Fitting a nanobody to a loop and pocket of NlpE

A glutamate stands out at this site on the copper resistance protein NlpE from Bizionia arctica, carrying a negative charge on a loop beside a pocket of aromatic and aliphatic side chains. The binder is a nanobody, numbered sequentially along its chain, as is the target. Every structure and effect described here comes from comparing computed models, with nothing measured.

Target sequence: MLIGILFISCDKNDDEPSDCGCNSETNYTITETDSLIGKIYYRSQNSTYNNLYSIIYKEVQYSNSSTFMIVCNEDFLNNEFEDIKNSGESVEVKFSGDLKSICEKPNGPADISYYRIILTSIERL

Starting nanobody: QVQLQESGGGSVQAGGSLKLSCAASGRTLSTYAVGWFRQAPGQDREFVATIDRFEGTDYADSVKGRFTISRDNAKNTGYLQMNSLKPEDTAVYYCAAWTPRSGGDRNSADYWGQGTQVTVSS

Computed backbone of the complex, before any changes:
């Protein structure tokens, strides 16, 4: 007579995607083949999302609007941008990544669009 | 390369609304900025609105709050919703597209549609 004991684990998966932020669905993908050029800077003081890197992108210079992409995966930068963190300067980068919806729009000009970005490549120019 | 075809023009009374469409063929619009311009008889072509690939928008002061530009990349189409129309909005409306590049001028779009007439009567 064999008696089997079945143990069932009731672990629930807590990794459901959020409606916004770095764990949300991707709105746009910038592929490495079609990398874009923007300016990376460090956000400091008096701003929502302080102490994070962000990339400013402007597709065509005729427009007054700009797109700010607040970096999600800052470990990807491998400390290669510590100099601009301290100086407050910005530098040109060639980059690719996945854009996610922002949860809370920072205070600022109405002409600025915000996203979060998970970088897949970045190169200082 | 890309061909742009406007539609949705016509005649309306002042205070009315129209929605213009700009259907693209040949290539997908997903990597282009899209815009609208207009030209009344005897006047220079004037900027109306633009939308970039990430849906950032810009508007001429004369249409802010009344016009809304949008895009649907799945349908390869741009749109201009025009509300609270005035007789001075009467013009031929042109769709335009820009390839990604630095240093572009509003009046130097890479591709243009043939235009669609909008007439607003008082």
């Amino acid at each position: 007579m064999l008696i089997g004991i079945l143990f069932i684990s009731c672990d629930k998966n807590d990794d459901e995607p959020s409606d916004c932020g770095c764990n949300s669905e991707t709105n746009y993908t910038i592929t490495e083949t079609d990398s874009l050029i923007g300016k990376i800077y460090y956000r400091s003081q008096n701003s929502t999302y302080n102490n994070l890197y962000s990339i400013i992108y402007k597709e065509v210079q005729y427009s007054n609007s700009s797109t700010f992409m607040i970096v999600c995966n800052e470990d990807f930068l491998n400390n290669e941008f510590e100099d601009i963190k301290n100086s407050g300067e910005s530098v040109e980068v060639k980059f690719s990544g996945d854009l996610k919806s922002i949860c809370e729009k920072p205070n600022g000009p109405a002409d600025i669009s915000y996203y979060r970005i998970i970088l897949t490549s970045i190169e200082r120019l | 390369q890309v061909q742009l075809q406007e539609s949705g023009g016509g005649s309306v009374q002042a205070g009315g609304s129209l929605k213009l469409s700009c259907a693209a063929s040949g290539r997908t619009l997903s990597t282009y900025a899209v815009g609208w311009f207009r030209q009344a008889p005897g006047q220079d072509r004037e900027f109306v609105a633009t939308i970039d690939r990430f849906e950032g928008t810009d508007y001429a002061d004369s249409v802010k709050g009344r016009f809304t530009i949008s895009r649907d990349n799945a349908k390869n189409t741009g749109y201009l919703q025009m509300n609270s129309l005035k007789p001075e909005d009467t013009a031929v409306y042109y769709c335009a597209a820009w390839t990604p590049r630095s240093g572009g001028d509003r009046n130097s779009a890479d591709y243009w549609g043939q235009g669609t007439q909008v007439t607003v009567s008082s």

The glutamate is the target's E59. At the start, the binder's R53 forms a salt bridge with it, A33 lies against it, and D52 brings a like charge close. The binder's F54, in CDR2, sits among the target's Y28, I30, L36, Y57, M69, L99 and Y115, with a backbone hydrogen bond to Y115. Each mutant is made from the current lead, initially this design, and all edits are to the binder.

The first mutant is G104I, in CDR3, where glycine only grazes the target's V60 and Q61. By the model's reckoning, it binds about as well as the current lead, and the edit is not kept. I104 rests on the target's E59 and pairs its backbone with E59 and Q61, while the binder's S102 and G103 also gain hydrogen bonds. However, the binder's A33 and W98 lose contacts with the same loop, so gains and losses may cancel.

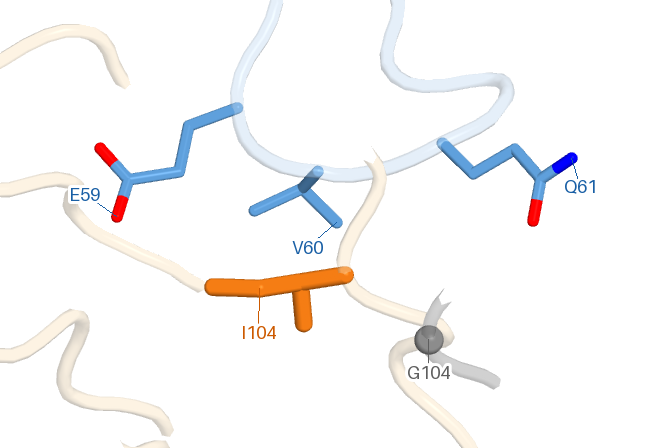
G104I near the target's E59, V60 and Q61, with the old binder laid onto the new pose; the old side chain is gray, the new one orange and the target blue. These views use one predicted model apiece and draw its polar contacts as dashes; some don't hold up in repeat predictions, and the text doesn't count them.

R53Y and W98L come together. R53, in CDR2, touches the target's L36 and holds E59 by a salt bridge and a backbone hydrogen bond; W98, in CDR3, leans on the target's V60. As modeled, the pair appears to impair binding and is set aside. No reliable pose emerges. Tyrosine cannot supply arginine's charge and leucine covers less than tryptophan, so either could be responsible.

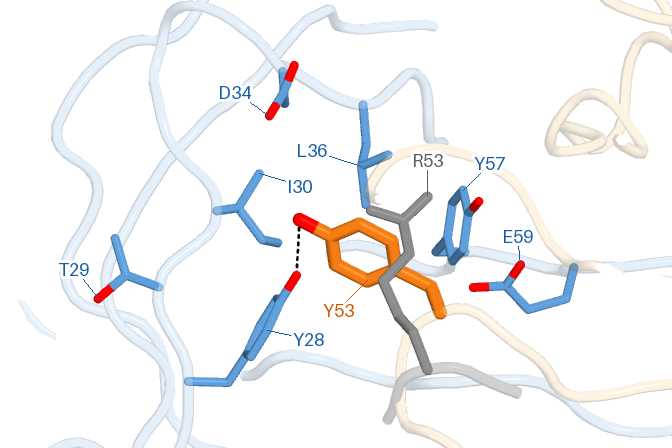
R53Y with the target's L36, Y57, E59 and neighbors.

G104Y and R106L alter CDR3 residues that lightly touch the target loop, the glycine at V60 and Q61 and the arginine at Y62. This mutant's predicted hold on the target is weaker, and the lead stays. Its placement is uncertain. A bulky ring or a lost charge might unsettle CDR3, but the slight original contacts offer little explanation.

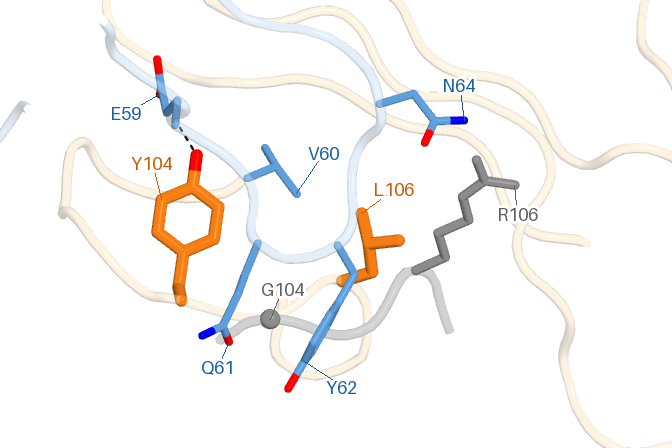
G104Y and R106L beside the target's E59, V60, Q61, Y62 and N64.

A33S adds a hydroxyl to the CDR1 alanine that lies against the target's E59, and F54N replaces the ring in the pocket. The mutant is predicted to bind worse and is dropped. The model cannot settle on a complex. A small polar amide seems a poor match for a hydrophobic pocket, although the serine may contribute.

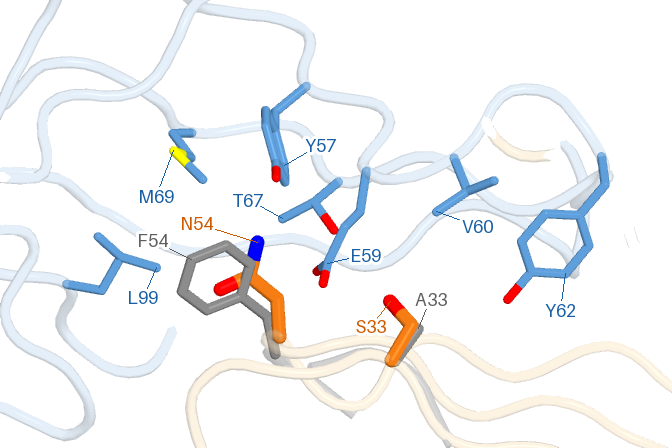
F54N and A33S laid onto the earlier design's pose, with the target's Y57, E59, M69, L99 and neighbors.

T99S and G103R both fall in CDR3, where the threonine has no steady target contact and the glycine brushes the target's Q61. In the prediction this is a better binder, and it becomes the current lead. S99 just reaches the target's E59, and R103 still only brushes Q61. The binder's R101 now meets the target's S35, while A33 loses its hydrogen bond to E59. The benefit may come from a shift in CDR3, and neither edit can be credited alone.

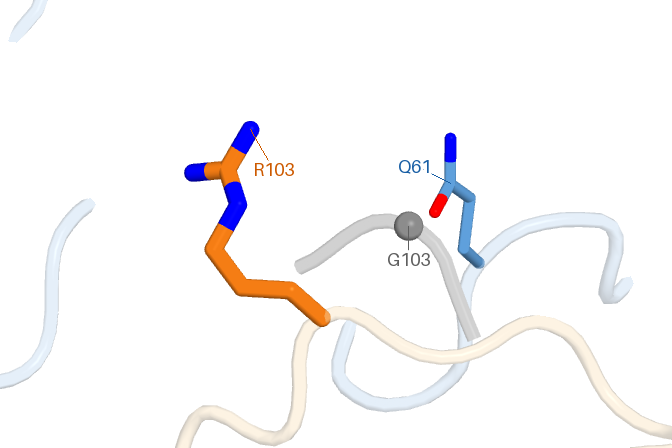
G103R next to the target's Q61.

F54L puts leucine in place of the pocket ring, which now also touches the target's T67, and G56T enlarges a CDR2 glycine that skims the target's S65 and S113. Computed affinity falls sharply, so neither edit is kept. There is no trustworthy pose. Leucine is hydrophobic but may leave the pocket underfilled, and threonine may restrict a turn that glycine allows.

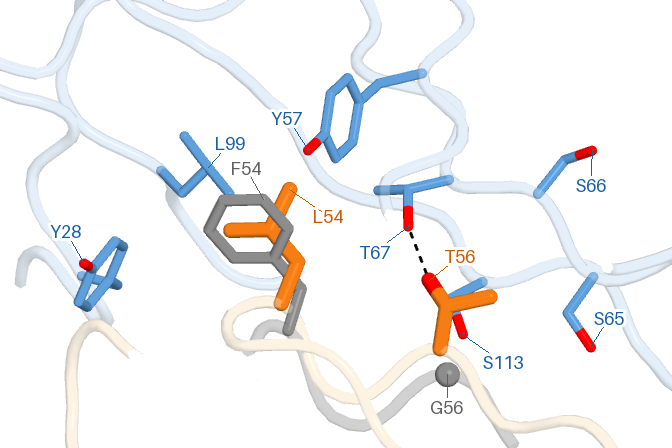
F54L and G56T among the target's Y28, Y57, S65, L99, S113 and neighbors.

R101I and D105E change two CDR3 contacts, the arginine against the target's S35 and L36 and the aspartate against its Y62. By the model's reckoning, the mutant is weaker than the current lead, which stands. With no dependable structure, the cause is open: isoleucine lacks arginine's reach and charge, while glutamate moves a carboxylate farther out.

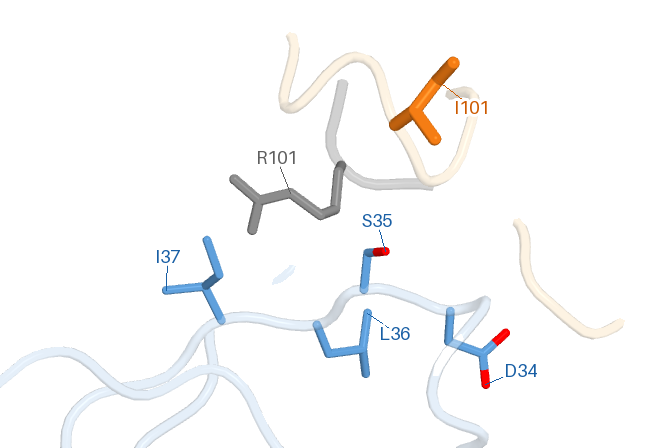
R101I laid onto the earlier design's pose, near the target's D34, S35, L36 and I37.

T31V removes a hydroxyl from a CDR1 residue at the fringe of the target's E59, and F54Y adds one to the ring in the pocket. Modeled together, they appear to impair binding severely and are discarded. The binder finds no convincing position. A buried hydroxyl needs both room and a partner, which the pocket may not offer, though the valine's share is unknown.

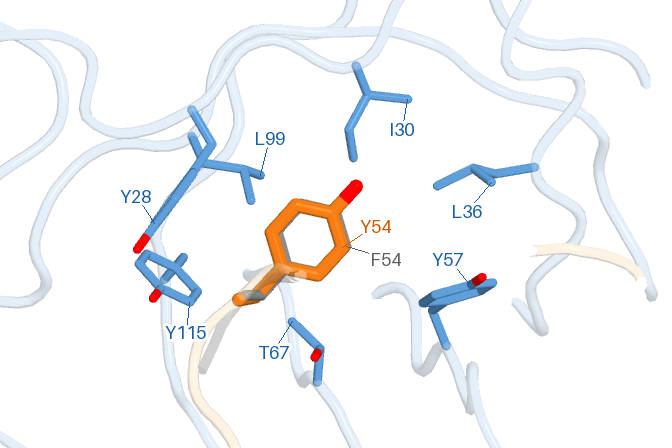
F54Y amid the target's Y28, I30, L36, Y57, T67, L99 and Y115.

Y32R replaces a CDR1 tyrosine with no steady target contact, and R106K replaces the arginine that skims the target's V60, Q61 and Y62. The predicted hold is much stronger, and this mutant becomes the current lead. K106 lies against V60 and Y62 and forms a backbone hydrogen bond with Q61. R32 makes only glancing contact with the target's E59, but the binder's R53 engages that glutamate more fully. Lysine's slimmer tip may let CDR3 settle closer, and added positive charge may suit E59; the two contributions cannot be separated.

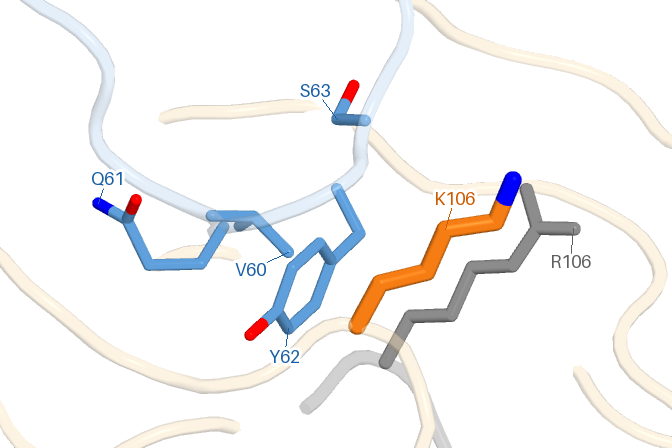
R106K alongside the target's V60, Q61, Y62 and S63.

R53F, a single edit, replaces the arginine that lies along the target's E59 and forms the salt bridge. The mutant is predicted to bind far worse and is not kept. It yields no credible pose. Both aromatic replacements here remove the positive charge, which suggests that E59 needs its partner, especially with the binder's acidic D52 close by.

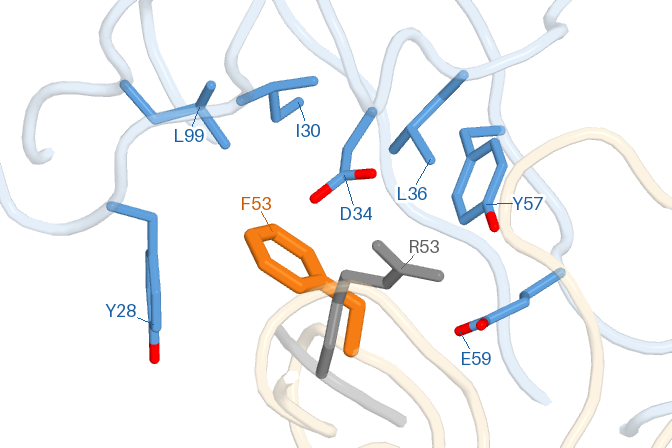
R53F with the target's L36, Y57, E59 and neighbors.

A33N enlarges the alanine that, in this lead, both touches the target's E59 and shares a backbone hydrogen bond with it. It is a much worse binder in the model, and alanine stays. The complex is poorly defined. The likely reason is crowding, since an amide needs more space beside the glutamate than a methyl does.

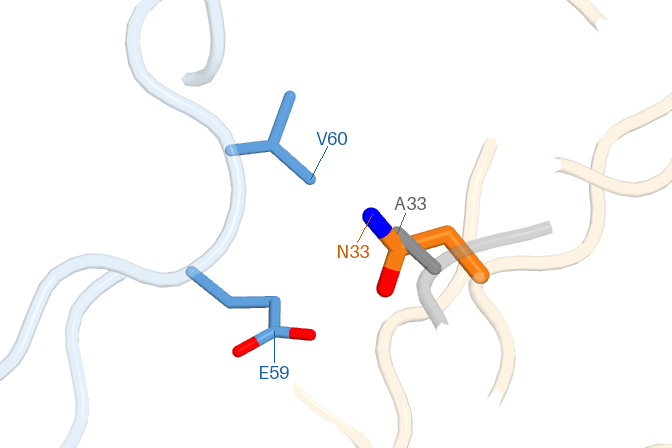
A33N beside the target's E59 and V60.

R32I removes the arginine at the edge of the target's E59, and E55F replaces a CDR2 glutamate that hydrogen bonds to the target's Y28. Predicted affinity drops steeply, leaving the lead unchanged. I32 still grazes E59, and F55 rests against Y28 without the hydrogen bond. Hydrophobic contact may be a poor trade for that bond, or the loss of charge near E59 may matter.

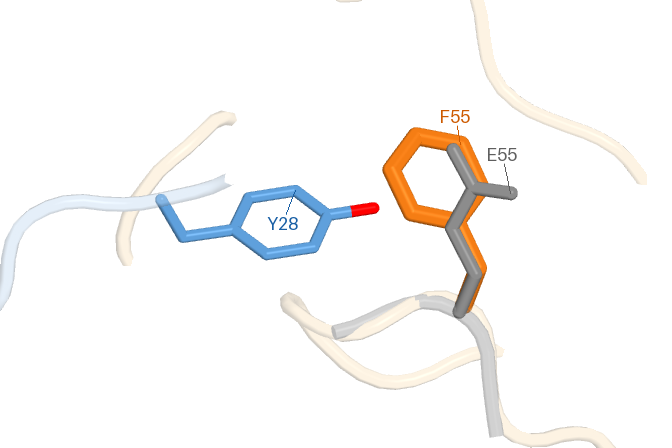
E55F next to the target's Y28.

A33V places a branched side chain where alanine meets the target's E59, and F54T places another where the ring fills the pocket. By the model's reckoning, this mutant is far weaker, and it is set aside. No pose can be trusted. Valine may be too large for its site and threonine too small and polar for the pocket.

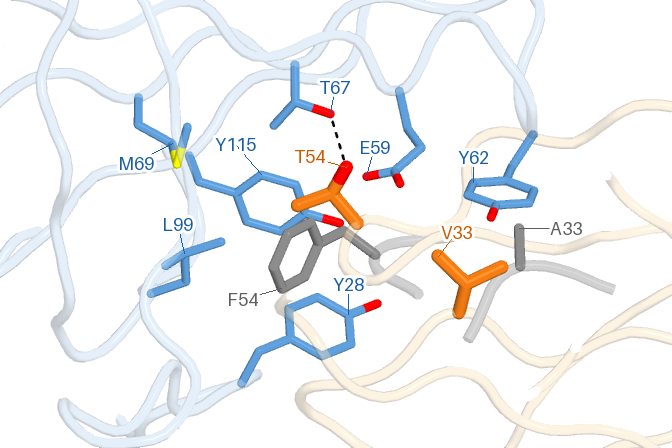
F54T and A33V with the target's Y28, E59, M69, L99, Y115 and neighbors.

F54M offers the pocket a flexible chain in place of its ring, while K106F replaces the lysine lying on the target's V60 and Y62. The modeled pair appears to impair binding greatly and is not adopted. The binding geometry is unresolved. Methionine lacks a flat aromatic face, and a rigid ring may fit the target loop less well than lysine does.

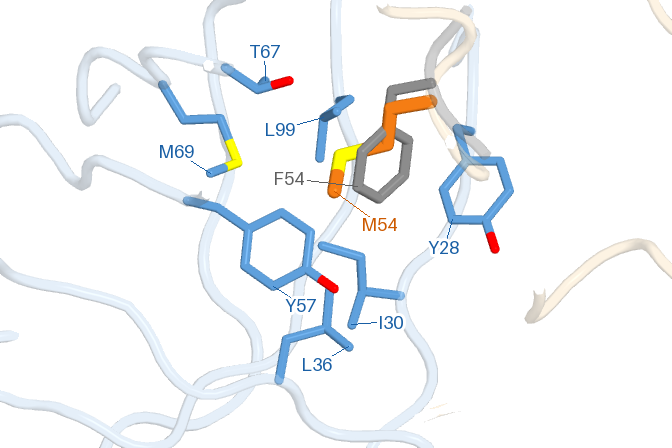
F54M among the target's Y28, I30, L36, Y57, T67, M69 and L99.

D58E lengthens a CDR2 aspartate that touches the target's S63 and hydrogen bonds to both the backbone and side chain of its N64. The predicted hold is much weaker, so aspartate remains. E58 keeps the bond to the N64 backbone but trades the other for one to S63, and the binder's K106 loses its backbone bond with the target's Q61. The extra methylene may nudge the loop out of register, though these modest changes hardly explain so large a drop.

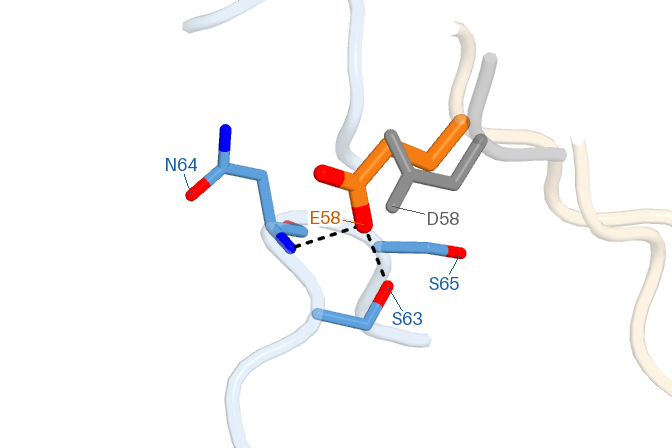
D58E beside the target's S63, N64 and S65.

G104I returns, now replacing a glycine whose backbone hydrogen bonds to the target's Q61. The mutant is predicted to bind better and becomes the current lead. I104 pairs its backbone with the target's E59 and Q61 and lies against E59 and V60. The binder's S102 gains contact with the target's L36 and a hydrogen bond to the I37 backbone, and K106 bonds to the backbone of the target's Y62. These apparently outweigh the loss of A33's packing on E59 and D58's bonds to N64. Since the same edit is neutral in the starting design, the intervening edits probably position CDR3 to use it.

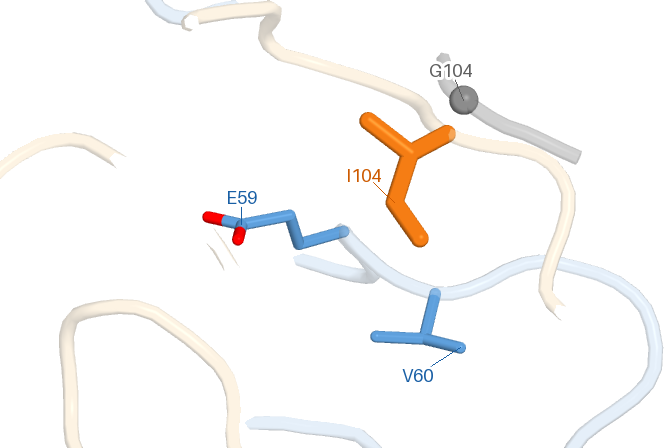
G104I against the target's E59 and V60.

T57L, in CDR2, and N107L, in CDR3, replace polar residues that only skim the target's S65 and Y62, respectively. The model makes this a far worse binder, and the lead is retained. It gives no firm pose, and such faint original contacts do not explain the loss; the two residues may help shape the binder's own loops.

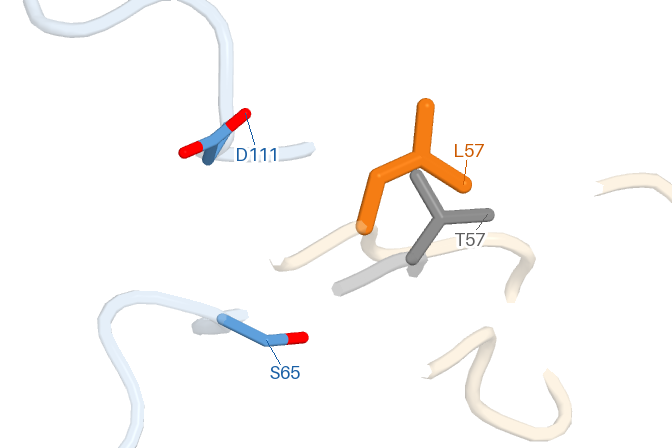
T57L near the target's S65 and D111.

The best design overall carries Y32R, T99S, G103R, G104I and R106K. Its interface is confidently modeled, and it is predicted to bind far better than the start.

Final nanobody: QVQLQESGGGSVQAGGSLKLSCAASGRTLSTRAVGWFRQAPGQDREFVATIDRFEGTDYADSVKGRFTISRDNAKNTGYLQMNSLKPEDTAVYYCAAWSPRSRIDKNSADYWGQGTQVTVSS

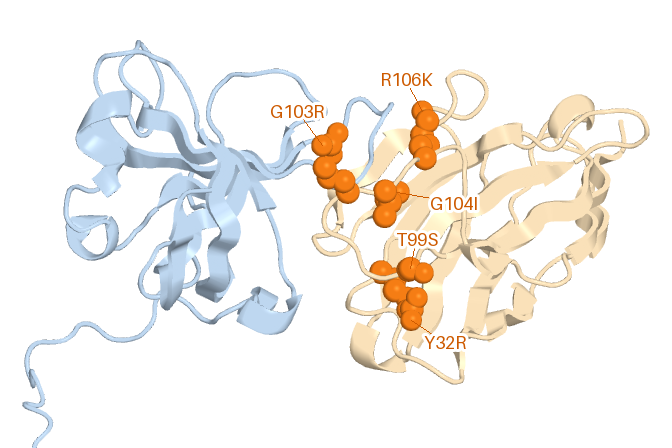
The final complex, with the target pale blue, the binder pale orange and the side chains that differ from the start as orange spheres.

The predictions favor a binder that fills the pocket and follows the loop. The pocket around the target's Y28, Y57, L99 and Y115 appears to want phenylalanine at binder position 54: every replacement fares worse, although each comes with a second edit. The target's E59 is best served by arginine at binder position 53 and a small alanine at 33. At the rim, the favored designs keep glutamate at 55 to hydrogen bond with the target's Y28, and the short aspartate at 58 beside its S63.

Along the target's E59 to Y62, the models favor backbone hydrogen bonds from CDR3, with isoleucine at 104 and lysine at 106 covering V60, and the binder's S102 reaching the target's I37. The isoleucine helps only with the other retained edits in place. The predictions argue against removing the salt bridge, crowding position 33, altering the pocket ring, or swapping polar rim residues for hydrophobic ones, even where those residues seem to touch very little.